The binder covered a patch of strands and loops on a DUF1203 domain-containing protein, where arginines and glycines lay near a leucine and a loop bearing valine, glutamate and tyrosine. All structures and binding effects described here were computed, and none was measured.

Target sequence: MTTYHAHPIPPTALKELRSTDDGGRRTVPLTDEEGGSPLRCCLRRSAPGERIALVTYAPLRRWAAENGVDPGAYDEQGPVFIHAEECGGPQPDGLPFANAHRTLRRYSADGRILGGTLVDAPDDAAFHNAFDDPAVALVHVRAVEYGCFLYEVRRG

Starting minibinder, 78 residues: GRIIRLNFGFPITVDLDELMANSPNGPIGDFYVMKVGDYYLSFVFSDKDPDKVFVVLRDKKTKKKKSKIVDLKEVENQ

In silico complex, binder last:
Amino acid sequence: MTTYHAHPIPPTALKELRSTDDGGRRTVPLTDEEGGSPLRCCLRRSAPGERIALVTYAPLRRWAAENGVDPGAYDEQGPVFIHAEECGGPQPDGLPFANAHRTLRRYSADGRILGGTLVDAPDDAAFHNAFDDPAVALVHVRAVEYGCFLYEVRRG
Amino acid sequence: GRIIRLNFGFPITVDLDELMANSPNGPIGDFYVMKVGDYYLSFVFSDKDPDKVFVVLRDKKTKKKKSKIVDLKEVENQ
């Protein structure tokens, strides 16, 4: 059985996002008094008192640039939480944010949206089903409450 | 448009087609959100099940959530 891995925002992108986000705005750190914010740098929820930032992030734009393709009008950006400072990154202990319904949005190798499927949980079976279509190169896992990006999964 | 009538302990009526027409959300039309008092109400579509919509009500203060699946074949159209 294929094992899928969640890709956090990579360190090179995080360095940029901690100064200027993908919407062109200056990043402003804040203290997360309550905690529980879904952090995309390390794919866990923040503890109370952590220093975080809410930034605009364009995952498809960055993936497309990495792969030498142009997603055109399918490019989008949205709010994500990250640690304001360097962190230890994700722990290799399964698929993150897995205890809720998620949308799996599928993309082709050219960065075109192929569809979006609601799943009960983002588990290996759900990703296996998403990648059963050979046209799918990339999946974004998204929250259902506000449609925000959580992480990406690549064919693999 | 298609009229969705919900009861999460209080009644909510939504013209789904009007919401979708007036909302800038989602490049493929798979997600929509509106405010209802102190709540957010989200509508999530799935290409696997196009005749249904997953509806999530979230209390802004408590963060508590309730959800329902609505069968769009059974709703009124006005």
């Amino acid at each position: 059985m294929t094992t899928y891995h969640a890709h956090p925002i990579p360190p090179t992108a995080l360095k940029e996002l901690r100064s200027t986000d993908d919407g062109g705005r200056r990043t402003v750190p804040l203290t997360d008094e309550e905690g529980g914010s879904p952090l995309r740098c390390c794919l866990r929820r923040s503890a109370p008192g952590e220093r975080i930032a809410l930034v605009t992030y364009a995952p498809l734009r960055r993936w497309a640039a990495e792969n030498g393709v142009d997603p055109g009008a399918y490019d989008e950006q949205g709010p994500v939480f990250i640690h304001a400072e360097e962190c230890g990154g994700p722990q290799p202990d399964g698929l993150p944010f897995a205890n809720a319904h998620r949308t799996l949005r599928r993309y082709s190798a050219d960065g075109r949206i192929l569809g979006g499927t609601l799943v009960d949980a983002p588990d290996d079976a759900a990703f296996h089903n998403a990648f059963d279509d050979p046209a799918v190169a990339l999946v974004h896992v998204r929250a259902v409450e506000y449609g925000c990006f959580l992480y990406e999964v690549r064919r693999g | 448009g298609r009229i969705i009538r919900l009861n999460f302990g209080f009644p909510i009526t939504v013209d789904l087609d009007e919401l979708m027409a007036n909302s800038p959300n989602g490049p493929i039309g798979d997600f929509y959100v509106m405010k209802v008092g102190d709540y957010y109400l989200s509508f999530v579509f799935s290409d696997k099940d196009p005749d249904k919509v997953f509806v999530v009500l979230r209390d802004k203060k408590t963060k508590k959530k309730k959800s329902k699946i609505v069968d769009l074949k059974e709703v009124e159209n006005q």

Substitutions were made in the binder, and each mutant was compared with the parent sequence, the best design up to that point.

## Mutant 1

This mutant combined p.Ile28Phe, p.Ser46Asp and p.Arg58Phe. Loop residue Ile28 had rested against target Ile113 and Gly115, and strand residue Arg58 against target Glu145 and Tyr146. Ser46, in another loop, had touched target Thr117 and Leu118 and hydrogen-bonded to the Leu118 backbone.

The modelled interaction was essentially unchanged, and the parent stayed. Phe28 found no lasting partner, Asp46 lost the hydrogen bond, and Phe58 kept the arginine's neighbours. Binder Asp47 also lost its bond to target Thr117, while binder Val56 gained contact with target Val144, so gains and losses may have offset each other.

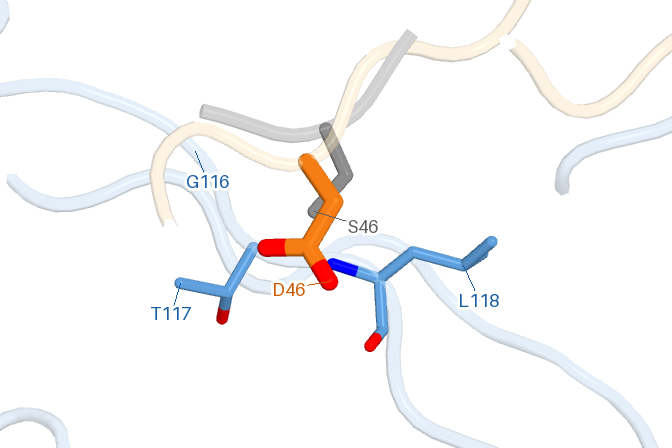
The p.Ser46Asp site with target Gly116, Thr117 and Leu118, showing the old side chain in gray, the new one in orange and target residues in blue. Throughout, dashed lines are the polar contacts of just the one model drawn; only those that persist from model to model count as bonds in the text.

## Mutant 2

Here p.Ile28Val shortened the side chain beside target Ile113 and Gly115, and p.Phe54Tyr added a hydroxyl to a strand residue lying against target His101 and Leu118.

The modelled interaction became far weaker, with no reliable placement of the binder. Burying a hydroxyl near the leucine may have been costly, but the two substitutions were not separated.

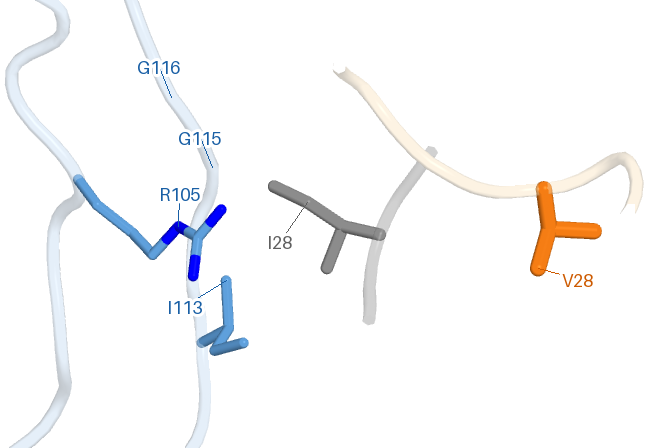
The p.Ile28Val variant laid onto the parent's pose, near target Arg105, Ile113 and Gly115.

## Mutant 3

Three strand positions changed through p.Val33Arg, p.Tyr40Leu and p.Phe54Ala. Val33 had grazed target Glu145, Tyr40 had leaned on target Tyr146, and Phe54 had covered target His101 and Leu118.

A large weakening of the modelled interaction followed, and the binding arrangement was uncertain. Removing two aromatic rings plausibly stripped away too much packing surface, although Arg33 could also have contributed.

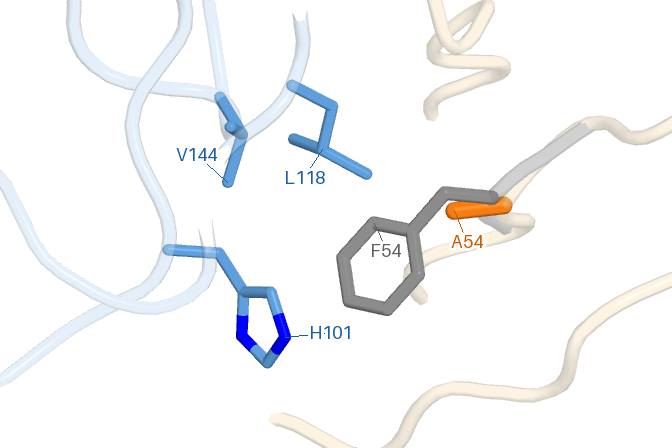
The p.Phe54Ala variant overlaid on the parent's pose, with target His101, Leu118 and Val144.

## Mutant 4

The substitutions p.Pro27Val, p.Ser46Ala and p.Lys48Arg all fell in loops. Pro27 had touched target Glu76 and Ile113, Ser46 had bonded to the backbone of target Leu118, and Lys48 had lain along target Thr117.

The modelled interaction was much weaker, and no dependable complex emerged. Losing proline's rigidity together with the serine hydroxyl may have loosened both loops.

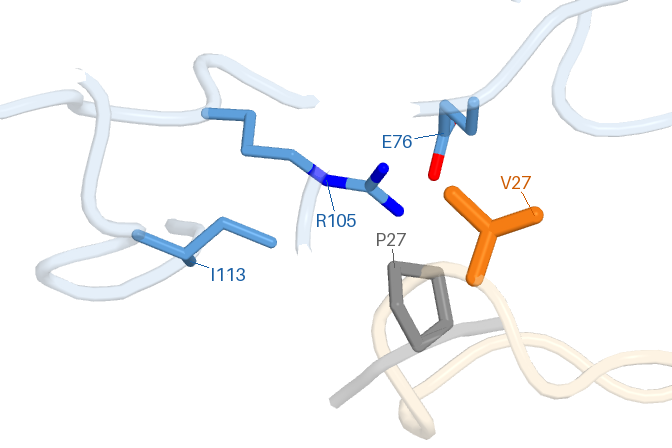
The p.Pro27Val variant superimposed on the parent's pose, beside target Glu76, Arg105 and Ile113.

## Mutant 5

The single substitution p.Gly29Arg replaced a loop glycine that had no persistent contact with the target.

The modelled interaction grew stronger, and this mutant became the parent sequence. Arg29 made no lasting contact either, but its neighbours shifted. Binder Ile28 moved from target Ile113 and Gly115 to Arg105, and binder Asp30 gained contact with target Gly116, while binder Asp47 lost a hydrogen bond to that glycine. Replacing a flexible residue may have favored a better-fitting loop shape.

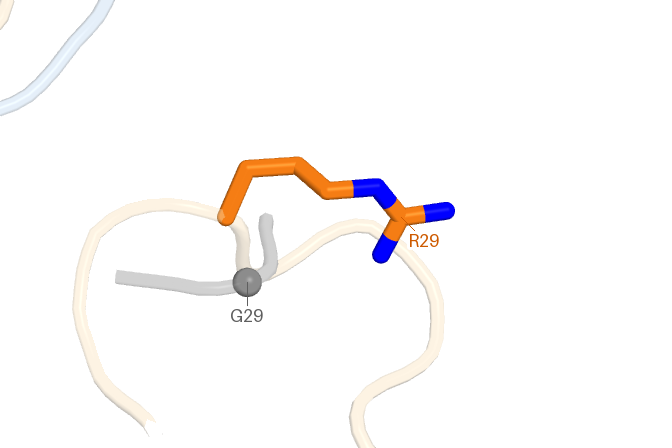
The p.Gly29Arg site, with no target residue close enough to be drawn.

## Mutant 6

Next, p.Phe54Leu was paired with p.Arg58Ile. Phe54 had contacted target His101 and Leu118, and Arg58 had contacted target Glu145.

No real change appeared in the modelled interaction, so the parent was retained. Leu54 reached only Leu118, and Ile58 still met Glu145. Neither the ring nor the positive charge seemed essential.

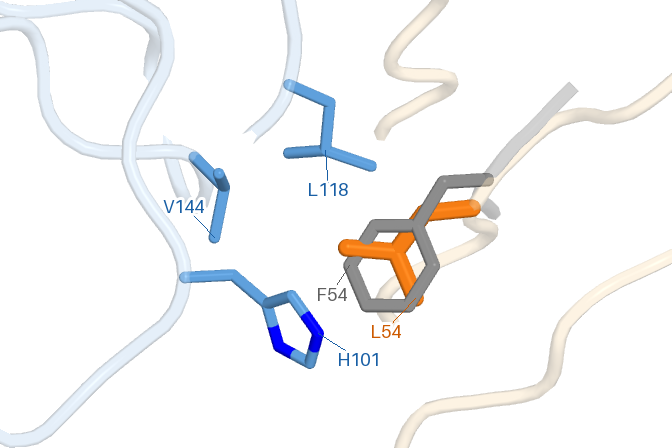
The p.Phe54Leu site with target His101, Leu118 and Val144.

## Mutant 7

This mutant carried p.Pro27Leu, p.Phe31Met and p.Val44Ser. Pro27 had sat against target Tyr74. On the binder's strands, Phe31 had met target Tyr146 and Gly147, and Val44 had met target Val144.

The modelled interaction weakened sharply, leaving the binder's position unresolved. Flexible methionine and polar serine probably matched this loop less well than a flat ring and a valine, though the proline's loss could also have mattered.

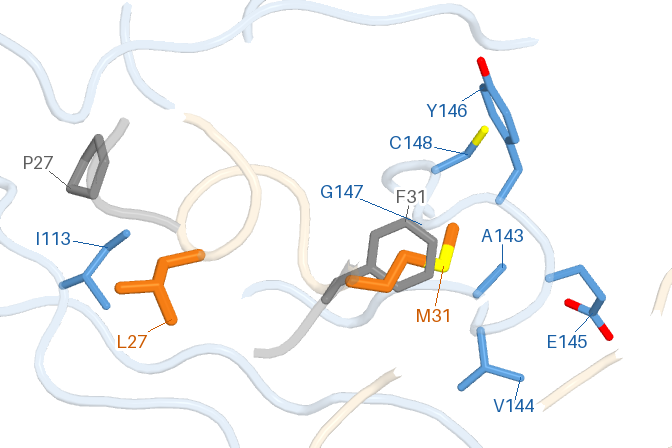
The p.Phe31Met and p.Pro27Leu sites laid onto the parent's pose, with target Ile113 and the stretch from Ala143 to Cys148.

## Mutant 8

With p.Pro27Phe came p.Asp47Thr. Pro27 had touched target Tyr74. Asp47 had formed a salt bridge with target Arg106, a backbone-to-backbone hydrogen bond with Gly116 and a hydrogen bond with Thr117.

The result was a far weaker modelled interaction without a credible pose. Neutral threonine could not replace the salt bridge, a likely cost that was not separated from the change at position 27.

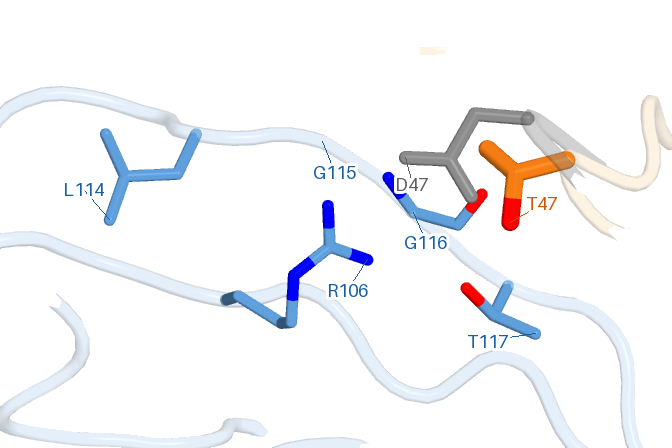
The p.Asp47Thr variant overlaid on the parent's pose, near target Arg106, Gly116 and Thr117.

## Mutant 9

The substitutions were p.Asp30Lys, p.Tyr40Ile and p.Lys65Tyr. Loop residue Asp30 had paired with target Arg105 and touched Gly116, Tyr40 had rested on target Tyr146, and strand residue Lys65 had paired with target Glu145.

The modelled interaction became much weaker, and the binder could not be placed with confidence. Both charge pairs were removed and a lysine was put near an arginine, suggesting an electrostatic mismatch on top of the lost ring.

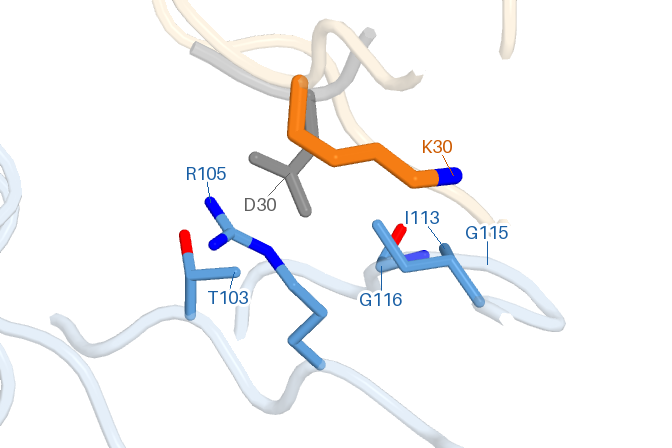
The p.Asp30Lys variant superimposed on the parent's pose, with target Thr103, Arg105 and Gly116.

## Mutant 10

Here p.Val33Ser joined p.Phe54Leu and p.Arg58Ile. Val33 had touched target Tyr146, Phe54 target His101 and Leu118, and Arg58 target Glu145.

The modelled interaction strengthened, and all three substitutions entered the parent sequence. Ser33 had no stable target contact, Leu54 met both His101 and Leu118, and Ile58 met Glu145 and Tyr146. Mutant 6 differed only in lacking Ser33, so the serine made the difference in this background. Its smaller size may have let nearby residues settle closer to the target.

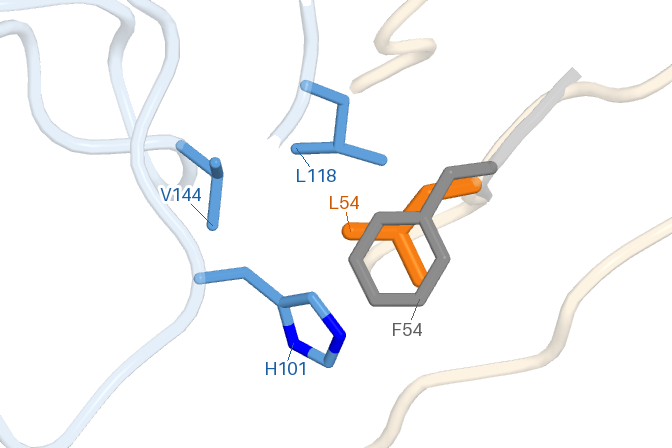
The p.Phe54Leu site beside target His101, Leu118 and Val144.

## Mutant 11

This mutant brought together p.Ile28Glu, p.Ser46Leu and p.Ile58Leu. Ile28 had lain against target Arg105, Ile58 against target Glu145 and Tyr146, and Ser46 against target Thr117 and Leu118, with its bond to the Leu118 backbone.

The modelled interaction was greatly weakened, with no trustworthy pose. Leucine may have been too bulky at position 46, but no single cause could be assigned.

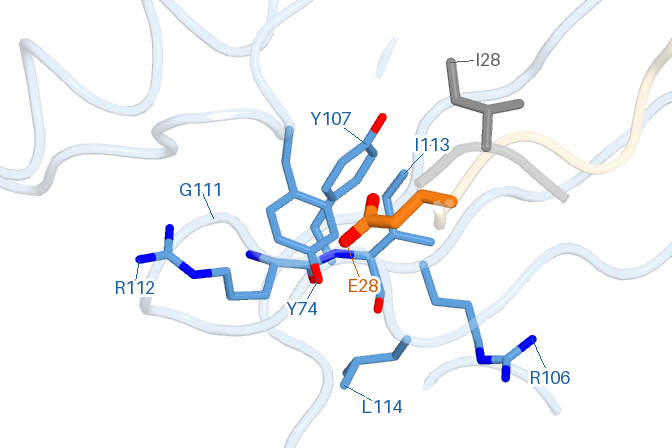
The p.Ile28Glu variant laid onto the parent's pose, near target Tyr74, Arg106 and Ile113.

## Mutant 12

The set comprised p.Pro27Trp, p.Asp47Ser and p.Val56Met. Pro27 had contacted target Tyr74 and Ile113, Asp47 had bonded to target Arg106, Gly116 and Thr117, and strand residue Val56 had brushed target Val144.

A far weaker modelled interaction resulted, with the binder's placement in doubt. Serine lacked the charge to pair with Arg106, and the two larger side chains may have added crowding.

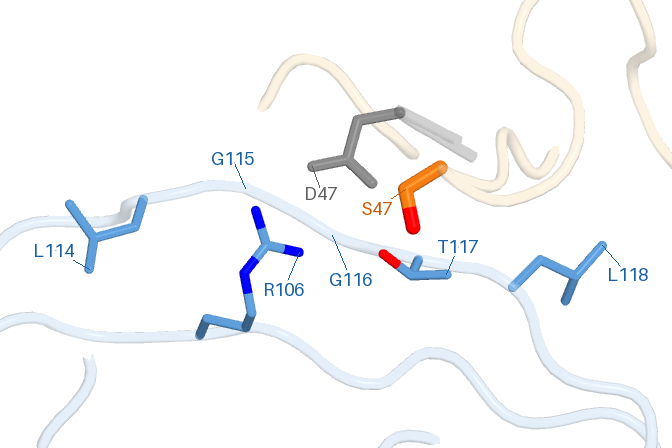
The p.Asp47Ser variant overlaid on the parent's pose, with target Arg106, Gly116 and Thr117.

## Mutant 13

On its own, p.Phe31Leu replaced the ring lying across target Glu145, Tyr146 and Gly147.

The modelled interaction got weaker, and the parent was kept. Leu31 only skimmed target Val144, Tyr146 and Gly147. A branched side chain probably could not cover the exposed loop backbone as a flat ring did.

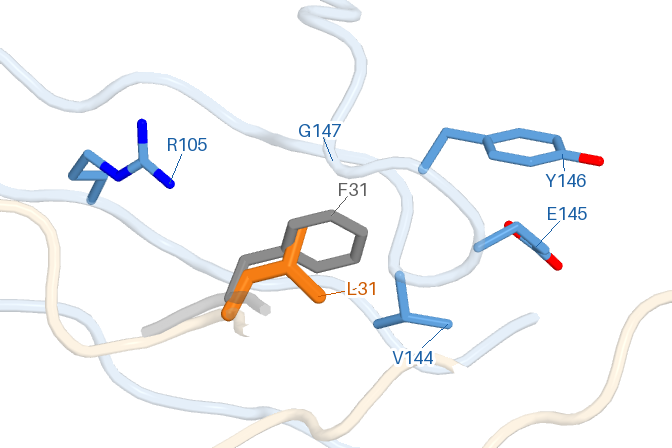
The p.Phe31Leu site with target Val144, Glu145, Tyr146 and Gly147.

## Mutant 14

The lone substitution p.Asp47Glu added one methylene to the residue bonded to target Arg106, Gly116 and Thr117.

The modelled interaction weakened drastically, and no convincing pose remained. Because the charge was preserved, the site appeared to need aspartate's short reach as well, presumably so that side-chain and backbone bonds could form together.

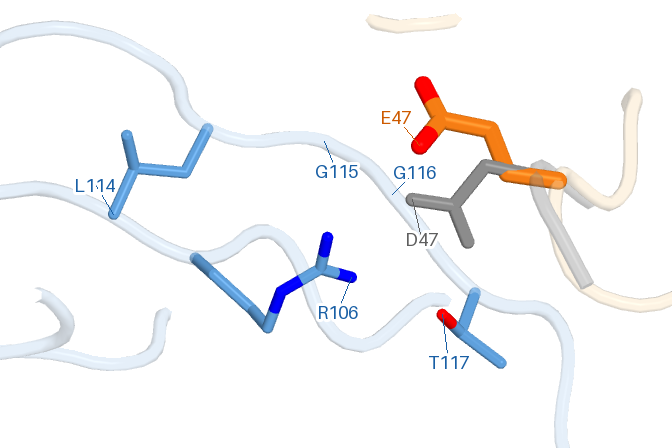
The p.Asp47Glu variant superimposed on the parent's pose, beside target Arg106, Gly116 and Thr117.

## Mutant 15

This mutant paired p.Leu54Phe with p.Ile69Phe. Leu54 had touched target His101 and Leu118, whereas Ile69, on a neighbouring strand, had no sustained target contact.

The modelled interaction became stronger, and both substitutions passed into the parent sequence. Phe54 kept the same partners, and Phe69 reached target Leu118. The rings likely buried that leucine more fully, though their separate contributions were unknown.

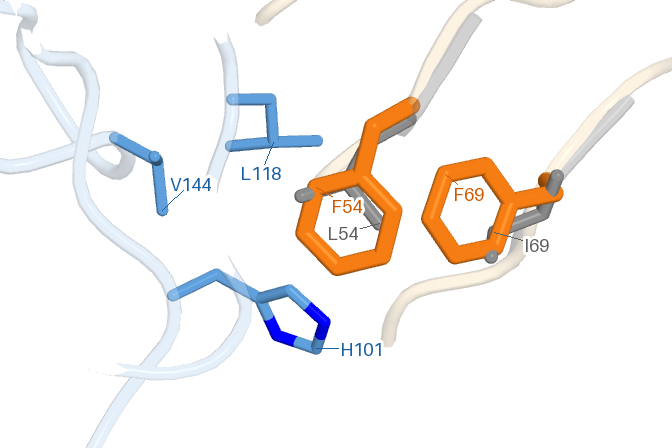
The p.Leu54Phe and p.Ile69Phe sites with target His101, Leu118 and Val144.

## Mutant 16

Three loop residues changed through p.Ile28Trp, p.Ser46Phe and p.Asp47Gln. Ile28 had contacted target Arg105, Ser46 had bonded to target Leu118, and Asp47 to target Arg106, Gly116 and Thr117.

The modelled interaction came out far weaker, lacking a well-defined pose. Glutamine was both longer than aspartate and uncharged, which might have sufficed even without the bulky rings.

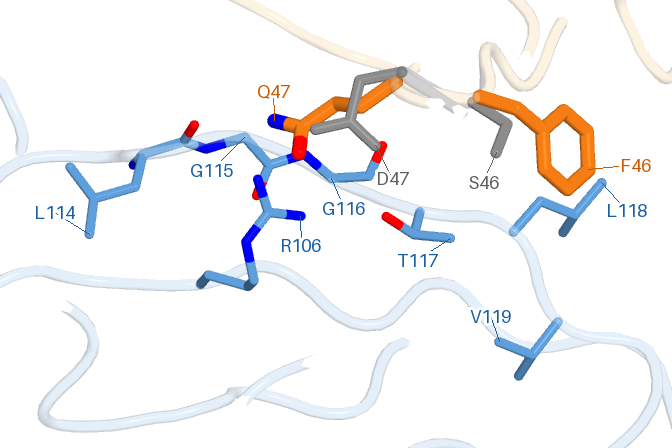
The p.Asp47Gln and p.Ser46Phe sites laid onto the parent's pose, with target Arg106, Gly116, Thr117 and Leu118.

## Mutant 17

The substitution p.Tyr40Trp enlarged the aromatic side chain resting on target Tyr146.

The modelled interaction held about steady, and the parent stood. Trp40 kept the same partner, suggesting that either ring served there.

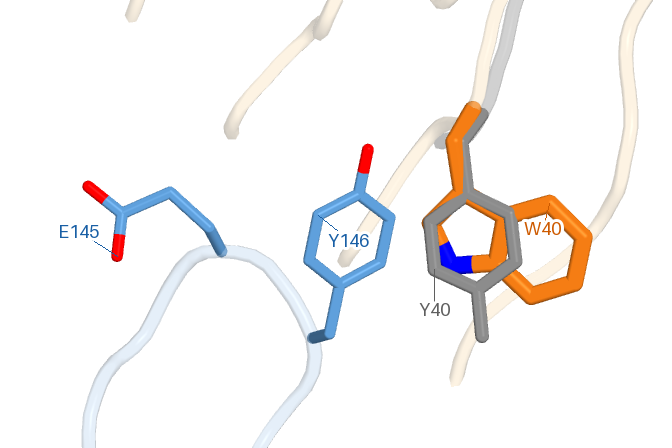
The p.Tyr40Trp site with target Glu145 and Tyr146.

## The resulting design

Mutant 15 was the best overall, with a confidently predicted interface and a far stronger modelled interaction than the starting design. It carried p.Gly29Arg, p.Val33Ser, p.Arg58Ile and p.Ile69Phe, with position 54 back to phenylalanine.

Final sequence: GRIIRLNFGFPITVDLDELMANSPNGPIRDFYSMKVGDYYLSFVFSDKDPDKVFVVLIDKKTKKKKSKFVDLKEVENQ

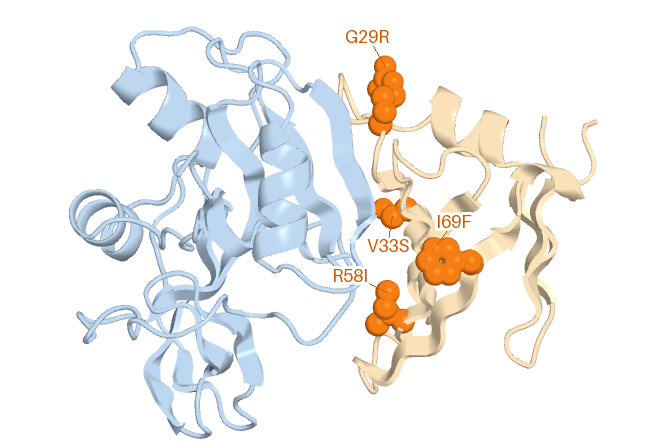
The whole final complex, with the target in pale blue, the binder in pale orange and side chains that differ from the start as orange spheres.

## What the predictions favored

The clearest preferences were for binder Asp47, bonded to target Arg106, Gly116 and Thr117, and for the flat ring of binder Phe31 across target Glu145 to Gly147. The predictions also favored hydrophobic cover of target Leu118 by Phe54 and Phe69, and an aromatic residue at 40 against target Tyr146. Arg29 and Ser33 appeared to help indirectly, while position 58 did not need a charge.

The final interface also retained the salt bridges from binder Asp30 to target Arg105 and from binder Lys65 to target Glu145. Binder Ser42 and Ser46 bonded to the backbones of target Glu145 and Leu118, respectively, and binder Val44 packed against target Val144. None of these was tested alone.

The predictions argued most directly against lengthening Asp47 or trading Phe31 for leucine. Replacing Pro27, reversing the charge at 30, adding bulk at 46, and putting alanine or tyrosine at 54 also looked risky, although that evidence came only from combined substitutions.